User: The target is a YecA family protein from an unclassified Bradyrhizobium.

Target sequence: MPLEELERWLQARVDQHPAATNLPMLDGYVAAIVAGPVSMSPLDWICPLLAIDADAFNHGGTPEFAAISAVALRHNDISNTLSTAPDRFAPMHRRKPSGDVDPRPWCQGFYAAMRLKLLA

Starting nanobody, numbered sequentially along the chain: QVQLQESGGGLVQAGGSLRLSCAASGRTIGFYVVGWFRQAPGKEREFVAAIKVLTGSTKYVDSVKGRFTISRDNSKNTVYLEMNSLKPEDTAVYYCGAEFSLELILTSEDDYDYWGQGTQVTVSS

Backbone model:
């Protein structure tokens, strides 16, 4: 699933209460999962992120499976970048109407994942 | 829960080749790390290779780099270990392990919860 399609998919499902509703928020969340000291099962952090049932991991060819795969690929990209070339890590930020970078959605996502780890 | 079955072991001359299979059932392994381990008599189970099934990213122990290739076939829910240039010191029971994880640094047997029963590989000189 392309990232633009993933964002639209999340936005169409806001009534399901996914932990991220846009790409900056999703990216901050995933970055916190990668950067944290304790490894978590993919079920424990992806299911609340996408507001999906765990059974979605077992059914290929579904939108849910495609969304999981896109999240997992971003996780692996961040993990590889931070371990091999951390200076190259580039957060996915949106711009404000003023044209400046808006860091708030990314930080909201990051914080949501940190809260999840603390409650675990 | 995932169930694993190894196959493809046997007797082979030094310099020969074998392909081991780790067939998974009960769960799709797309989000698992699958690792190959080996155990010679009187020794601990040692890491050989792992694959992150989703991405195909791999890790090998130094002693098998360039000789062994781990790969996957998602349509068959199966992971392979292709072993070339086999040496007598490769003689062992080979086990596949699986863990539901996106991390590739699963190189200890304690990192894996699911195991097959093993397949014997014997390399004669």
């Amino acid at each position: 699933m392309p990232l633009e399609e993933l964002e639209r998919w999340l936005q169409a499902r806001v009534d399901q209460h996914p932990a991220a509703t846009n790409l900056p928020m999703l990216d901050g969340y995933v970055a916190a999962i990668v950067a944290g000291p304790v490894s978590m099962s993919p079920l424990d952090w992806i299911c609340p992120l996408l507001a999906i049932d765990a059974d979605a991991f077992n059914h290929g060819g579904t939108p849910e499976f495609a969304a999981i795969s896109a999240v997992a690929l971003r996780h692996n990209d961040i993990s590889n970048t931070l371990s091999t070339a951390p200076d190259r890590f580039a957060p996915m930020h949106r711009r404000k109407p003023s044209g400046d970078v808006d860091p708030r959605p990314w930080c909201q996502g990051f914080y949501a994942a940190m809260r999840l780890k603390l409650l675990a | 829960q995932v169930q694993l079955q190894e196959s493809g072991g046997g007797l082979v001359q030094a310099g020969g080749s074998l392909r081991l299979s780790c067939a998974a059932s009960g769960r799709t392994i797309g989000f698992y790390v699958v690792g190959w381990f080996r155990q010679a008599p009187g020794k601990e189970r040692e890491f050989v290779a792992a694959i992150k099934v989703l991405t195909g990213s791999t890790k090998y122990v130094d002693s098998v780099k360039g000789r062994f290739t781990i790969s996957r076939d998602n349509s068959k829910n199966t992971v392979y270990l292709e072993m070339n240039s086999l040496k007598p010191e490769d003689t062992a029971v080979y086990y596949c392990g699986a863990e539901f994880s996106l991390e590739l640094i699963l190189t200890s047997e304690d990192d894996y919860d699911y195991w097959g029963q093993g397949t014997q590989v014997t390399v004669s000189s």

Every structure and binding effect discussed here is a prediction rather than a measurement.

What does S101N do to the starting nanobody?

Model: It is predicted to destabilize the complex. Ser101, in CDR3, only grazes the target's Pro42, yet with asparagine there is no reliable pose. So light a contact does not explain the result, though room may be limited. The starting design remains the running best.

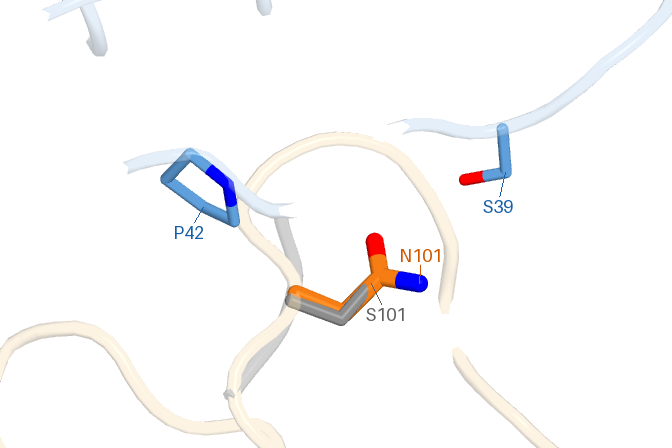
S101N overlaid on the earlier pose near the target's Ser39 and Pro42, with the old side chain gray, the new one orange and target residues blue. In every panel, a dashed line is a polar contact in that particular model; the text goes by what most predictions agree on, which may be fewer bonds.

User: What about L102V, next door?

Model: Computed binding goes down, so Leu102 stays. This leucine rests against the target's Pro42, Trp45, Ala72 and His75, whereas the valine variant has no dependable placement. Valine is a carbon shorter and probably cannot reach across that largely nonpolar patch.

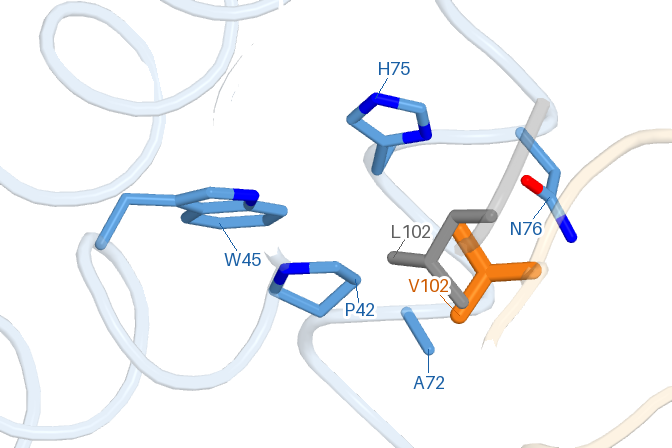
L102V with the target's Pro42, Trp45, Ala72 and His75.

User: And F100I, also in CDR3?

Model: It is predicted to stabilize the complex greatly and becomes the running best. Isoleucine touches the same target residues as phenylalanine: Pro42, Leu43 and Phe57. The new contacts are in CDR1, where Thr28 forms a backbone-to-backbone hydrogen bond with the target's Asn58, and Tyr32 also hydrogen-bonds to Asn58. The smaller side chain may let that loop settle closer while keeping the hydrophobic patch covered.

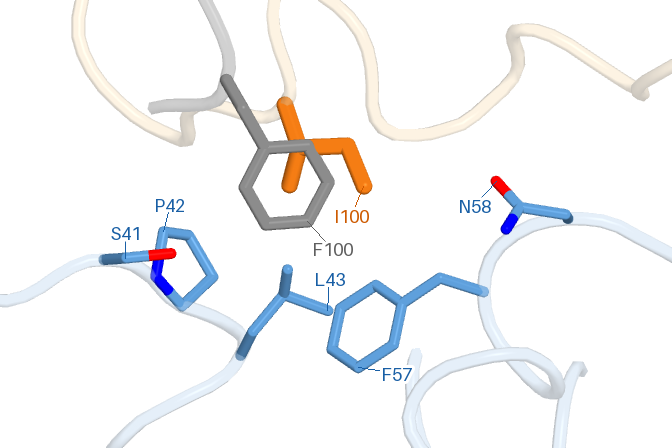
F100I with the target's Pro42, Leu43, Phe57 and Asn58.

User: With Ile100 in place, how does T28L fare?

Model: It is expected to hurt badly and is dropped. Besides its backbone bond to the target's Asn58, Thr28 leans on the target's Phe65. With leucine, the nanobody finds no convincing pose. Leucine has the same backbone groups, so its bulk or the loss of threonine's hydroxyl may be what unsettles the loop.

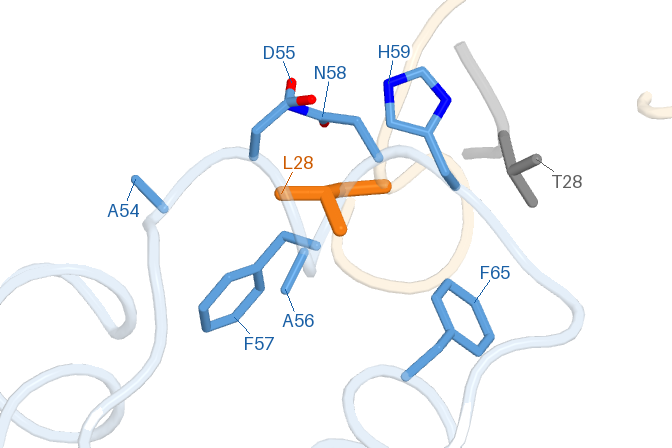
T28L overlaid on the earlier pose near the target's Asn58, His59 and Phe65.

User: What happens with S101Y?

Model: Computed binding falls sharply, and Ser101 is kept. Serine's faint contact with the target's Pro42 gives way to an uncertain pose. Like asparagine, tyrosine is larger than serine, which suggests crowding between the nanobody's contact residues Ile100 and Leu102.

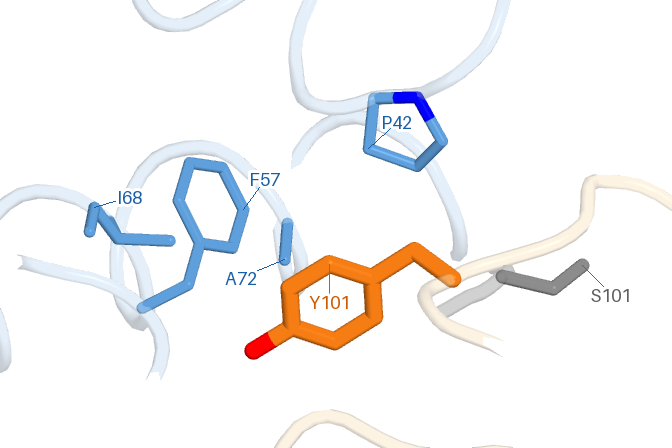
S101Y overlaid on the earlier pose near the target's Pro42, Phe57, Ile68 and Ala72.

User: What does Y32H do in CDR1?

Model: This mutation is computed to be highly unfavorable, so the running best stands. Tyr32 hydrogen-bonds to the target's Asn58, while the histidine variant cannot be placed reliably. Histidine can form hydrogen bonds too, but it may be too short to make this one.

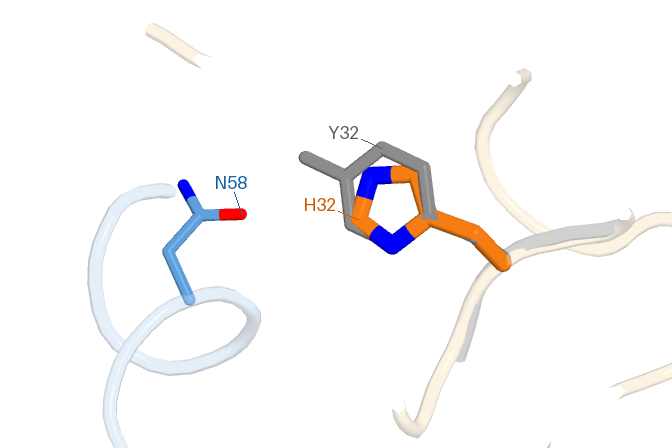
Y32H overlaid on the earlier pose near the target's Asn58.

User: And Y32L at the same position?

Model: It is predicted to destabilize the complex severely, and Tyr32 stays. Leucine cannot make the hydrogen bond to the target's Asn58 and lies against Pro42 and Phe57 instead. The pose shifts: the nanobody's Leu54 picks up the target's Phe65 and Ile68, and its Thr55 meets Leu73. Meanwhile, its Arg27 and Thr28 lose Asn58, and Thr28 also leaves Phe65. The added hydrophobic contacts apparently cannot replace the anchoring of CDR1.

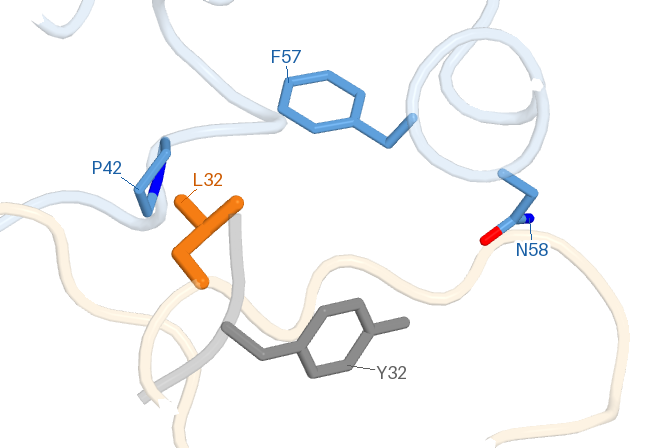
Y32L with the target's Pro42, Phe57 and Asn58.

User: Moving to CDR2, what about L54M?

Model: Computed binding is essentially unchanged, and the running best keeps leucine at this step. Both side chains sit against Ala72 and Leu73 on a target helix, consistent with their similar size and nonpolar character.

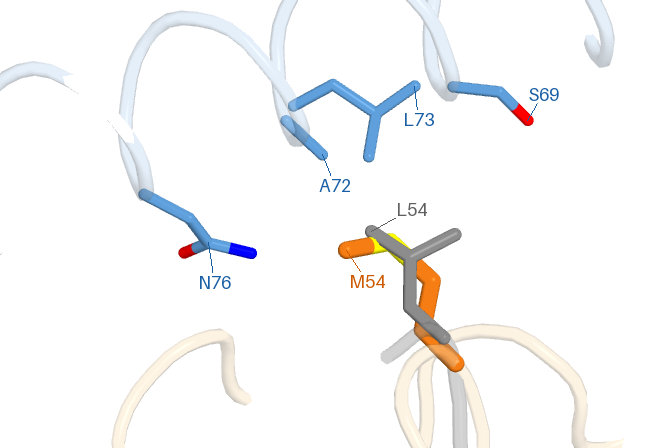
L54M with the target's Ser69, Ala72, Leu73 and Asn76.

User: What if G30E, L54M and T107I come together?

Model: The combination is expected to help, and all three are carried into the new running best. In CDR1, Gly30 has no stable contact, while Glu30 meets the target's Phe65, perhaps through the nonpolar part of its side chain. Met54 keeps the target's Ala72 and Leu73 and adds Ser69. Position 107, in CDR3, makes no lasting target contact before or after. L54M alone is neutral, but the gain cannot be assigned to any one mutation.

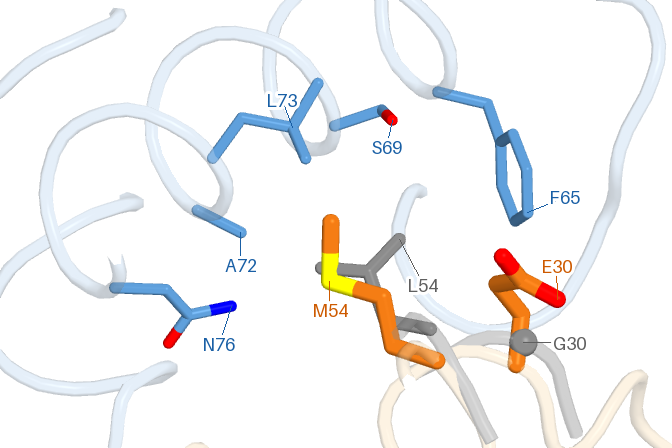
L54M and G30E with the target's Phe65, Ser69, Ala72 and Leu73.

User: How do R27Q, F31H and L102I fare together?

Model: Computed binding drops steeply, and none is kept. In the running best, Arg27 touches the target's Asn58, Phe31 covers Phe57, Phe65, Ile68 and Ser69, and Leu102 occupies the patch around Trp45. The variant has no trustworthy pose. A more polar ring at 31 or different branching at 102 could disrupt packing, but this step does not separate the three effects.

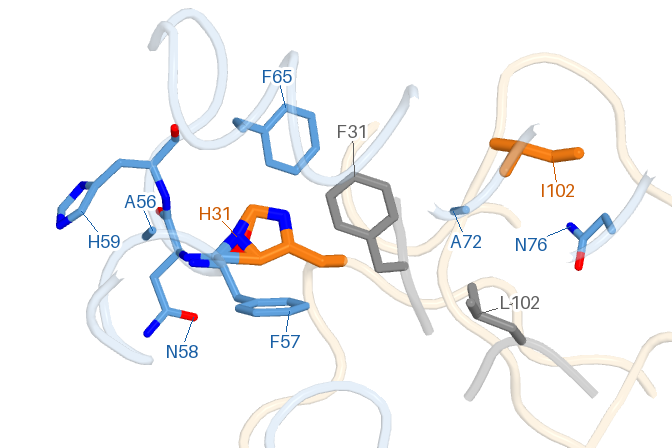
F31H and L102I with the target's Phe57, Asn58, Phe65 and Ala72.

User: What does K52Q do in CDR2?

Model: It is predicted to make little difference, and Lys52 remains. Lysine hydrogen-bonds to the target's Asn76, whereas glutamine has no steady partner, and the nanobody's Met54 also loses the target's Ser69. Both contacts seem dispensable, perhaps because water readily satisfies such polar groups.

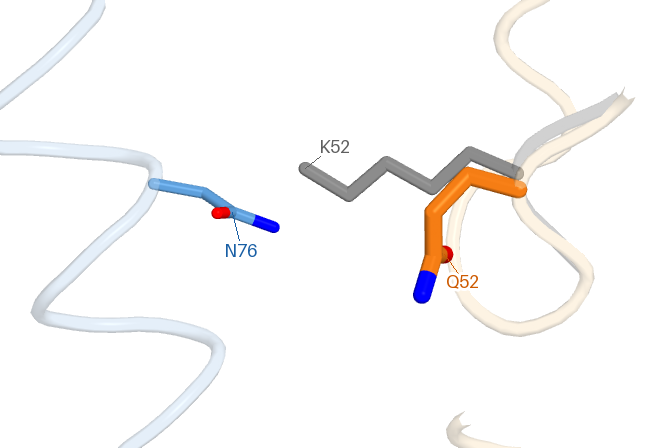
K52Q with the target's Asn76.

User: And K52E, I100Y and L102I as a set?

Model: They are computed to be strongly unfavorable, leaving the running best as it is. Lys52 bonds to the target's Asn76, and Ile100 and Leu102 share its Pro42, but the variant has no credible pose. A large ring at 100 is a plausible cause, since isoleucine outperforms phenylalanine there. The charge reversal at 52 and the reshaping at 102 could also contribute.

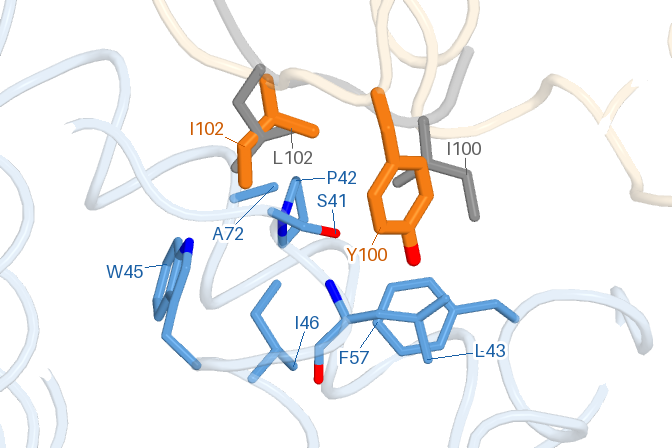
L102I and I100Y with the target's Pro42, Leu43, Trp45, Phe57 and Ala72.

User: What is the effect of M54Y?

Model: It is expected to hurt considerably, so Met54 stays. Methionine lies along the target's Ser69, Ala72 and Leu73, while tyrosine leaves the pose unresolved. This helix face accepts leucine or methionine, and a broad, rigid ring probably fits it poorly.

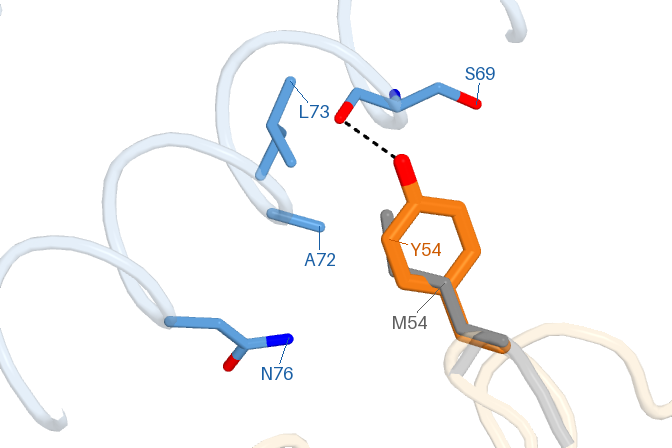
M54Y with the target's Ser69, Ala72, Leu73 and Asn76.

User: What about E103N in CDR3?

Model: Computed binding holds about level, and the running best retains Glu103. Glutamate hydrogen-bonds to the target's Ser39, while the shorter, neutral asparagine makes no persistent contact. Neither that bond nor the charge appears to matter much.

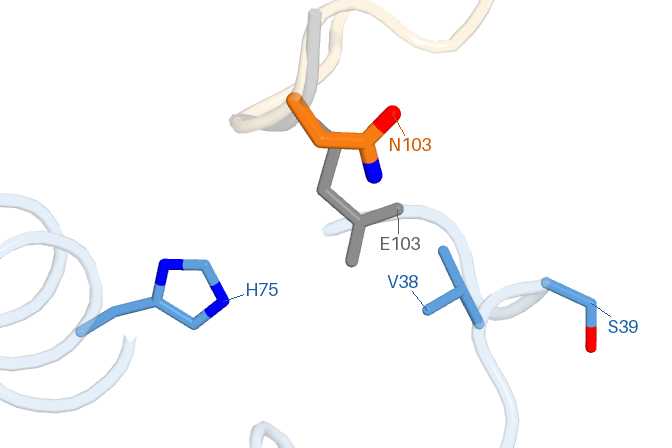
E103N with the target's Val38, Ser39 and His75.

User: How does S101L fare?

Model: It is predicted to destabilize the complex heavily and is not kept. Serine just brushes the target's Pro42, and leucine yields no reliable pose. Polar, aromatic and aliphatic replacements all do worse here, and all are larger, so limited space or a role for serine in shaping the loop seems likely.

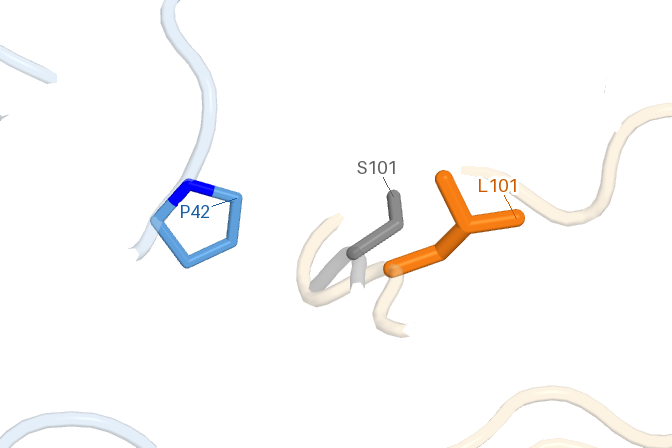
S101L with the target's Pro42.

User: What does F31Y do?

Model: Computed binding goes down a long way, and Phe31 stays. Its ring nestles among the target's Phe57, Phe65, Ile68 and Ser69, but the tyrosine variant has no clear placement. The only addition is a hydroxyl, which may clash or be buried without a partner in this mostly hydrophobic site.

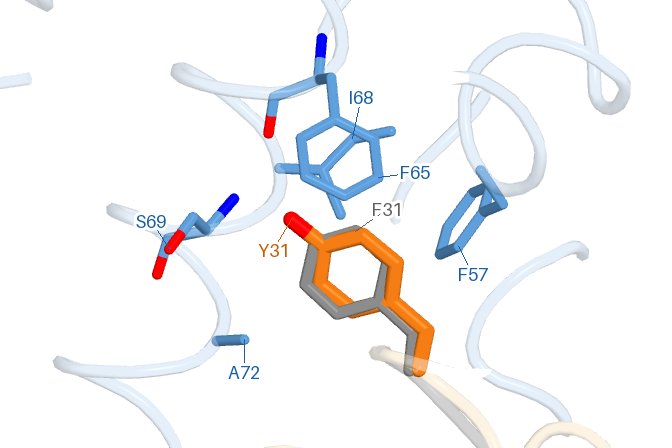
F31Y overlaid on the earlier pose near the target's Phe57, Phe65, Ile68 and Ser69.

User: And R27H in CDR1?

Model: It is computed to be favorable and joins the running best. Arginine and histidine both rest against the target's Asn58, so the contacts do not explain the gain. A compact ring might lose less freedom on binding than a long, flexible side chain.

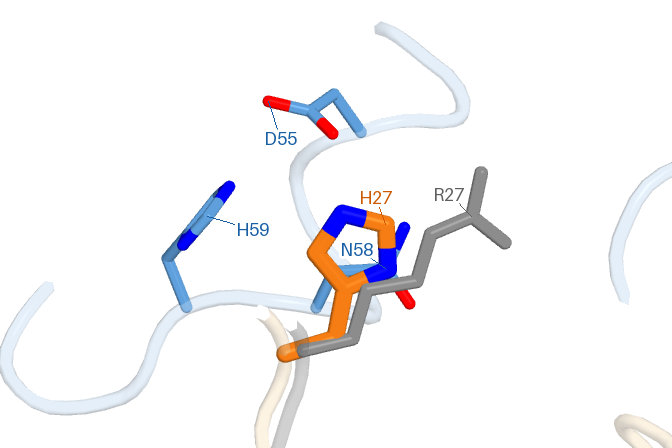
R27H with the target's Asp55, Asn58 and His59.

User: What happens with F31H, M54P and S101N together?

Model: The set is expected to hurt greatly and is discarded. The variant has no dependable pose to replace Phe31's contacts around the target's Phe65, Met54's along its Ala72, or Ser101's light touch on its Pro42. S101N is already unfavorable alone in the starting design. Histidine's polarity and proline's backbone constraint may add to that, but neither is isolated.

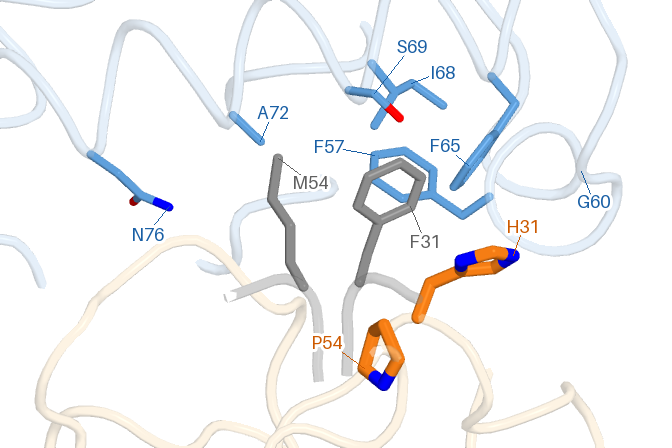
F31H and M54P with the target's Phe57, Phe65, Ile68, Ser69 and Ala72.

User: Which design is best overall?

Model: The one carrying R27H, G30E, L54M, F100I and T107I. Its computed binding is far above the starting design's, and its interface is predicted with confidence.

Final sequence: QVQLQESGGGLVQAGGSLRLSCAASGHTIEFYVVGWFRQAPGKEREFVAAIKVMTGSTKYVDSVKGRFTISRDNSKNTVYLEMNSLKPEDTAVYYCGAEISLELILISEDDYDYWGQGTQVTVSS

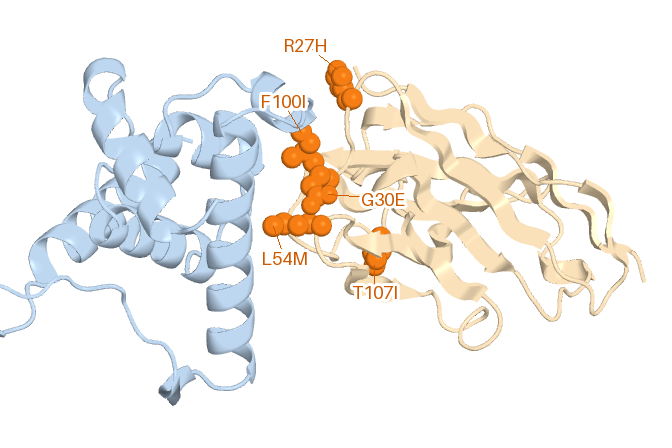
The whole final complex, with the target pale blue, the nanobody pale orange and side chains that differ from the start as orange spheres.

User: What does this target want from a binder?

Model: The predictions favor closely fitted nonpolar side chains on its helices. That means isoleucine at nanobody position 100 against the target's Pro42, Leu43 and Phe57, and leucine at 102 against Pro42, Trp45, Ala72 and His75. It also means phenylalanine at 31 among the target's Phe57, Phe65 and Ile68, and methionine or leucine at 54 along Ala72 and Leu73.

They also favor anchoring CDR1 on the target's Asn58, with hydrogen bonds from Tyr32 and the backbone of Thr28, and His27 alongside. The hydrogen bonds from the nanobody's Lys52 and Glu103 appear optional, while Glu30 and Ile107 are supported only as part of a combination.

The changes to avoid, by these predictions, are enlarging Ser101, shortening Leu102, placing a bulky ring at 54 or 100, adding a hydroxyl to Phe31, and replacing Thr28 or Tyr32 in ways that risk the hold on the target's Asn58.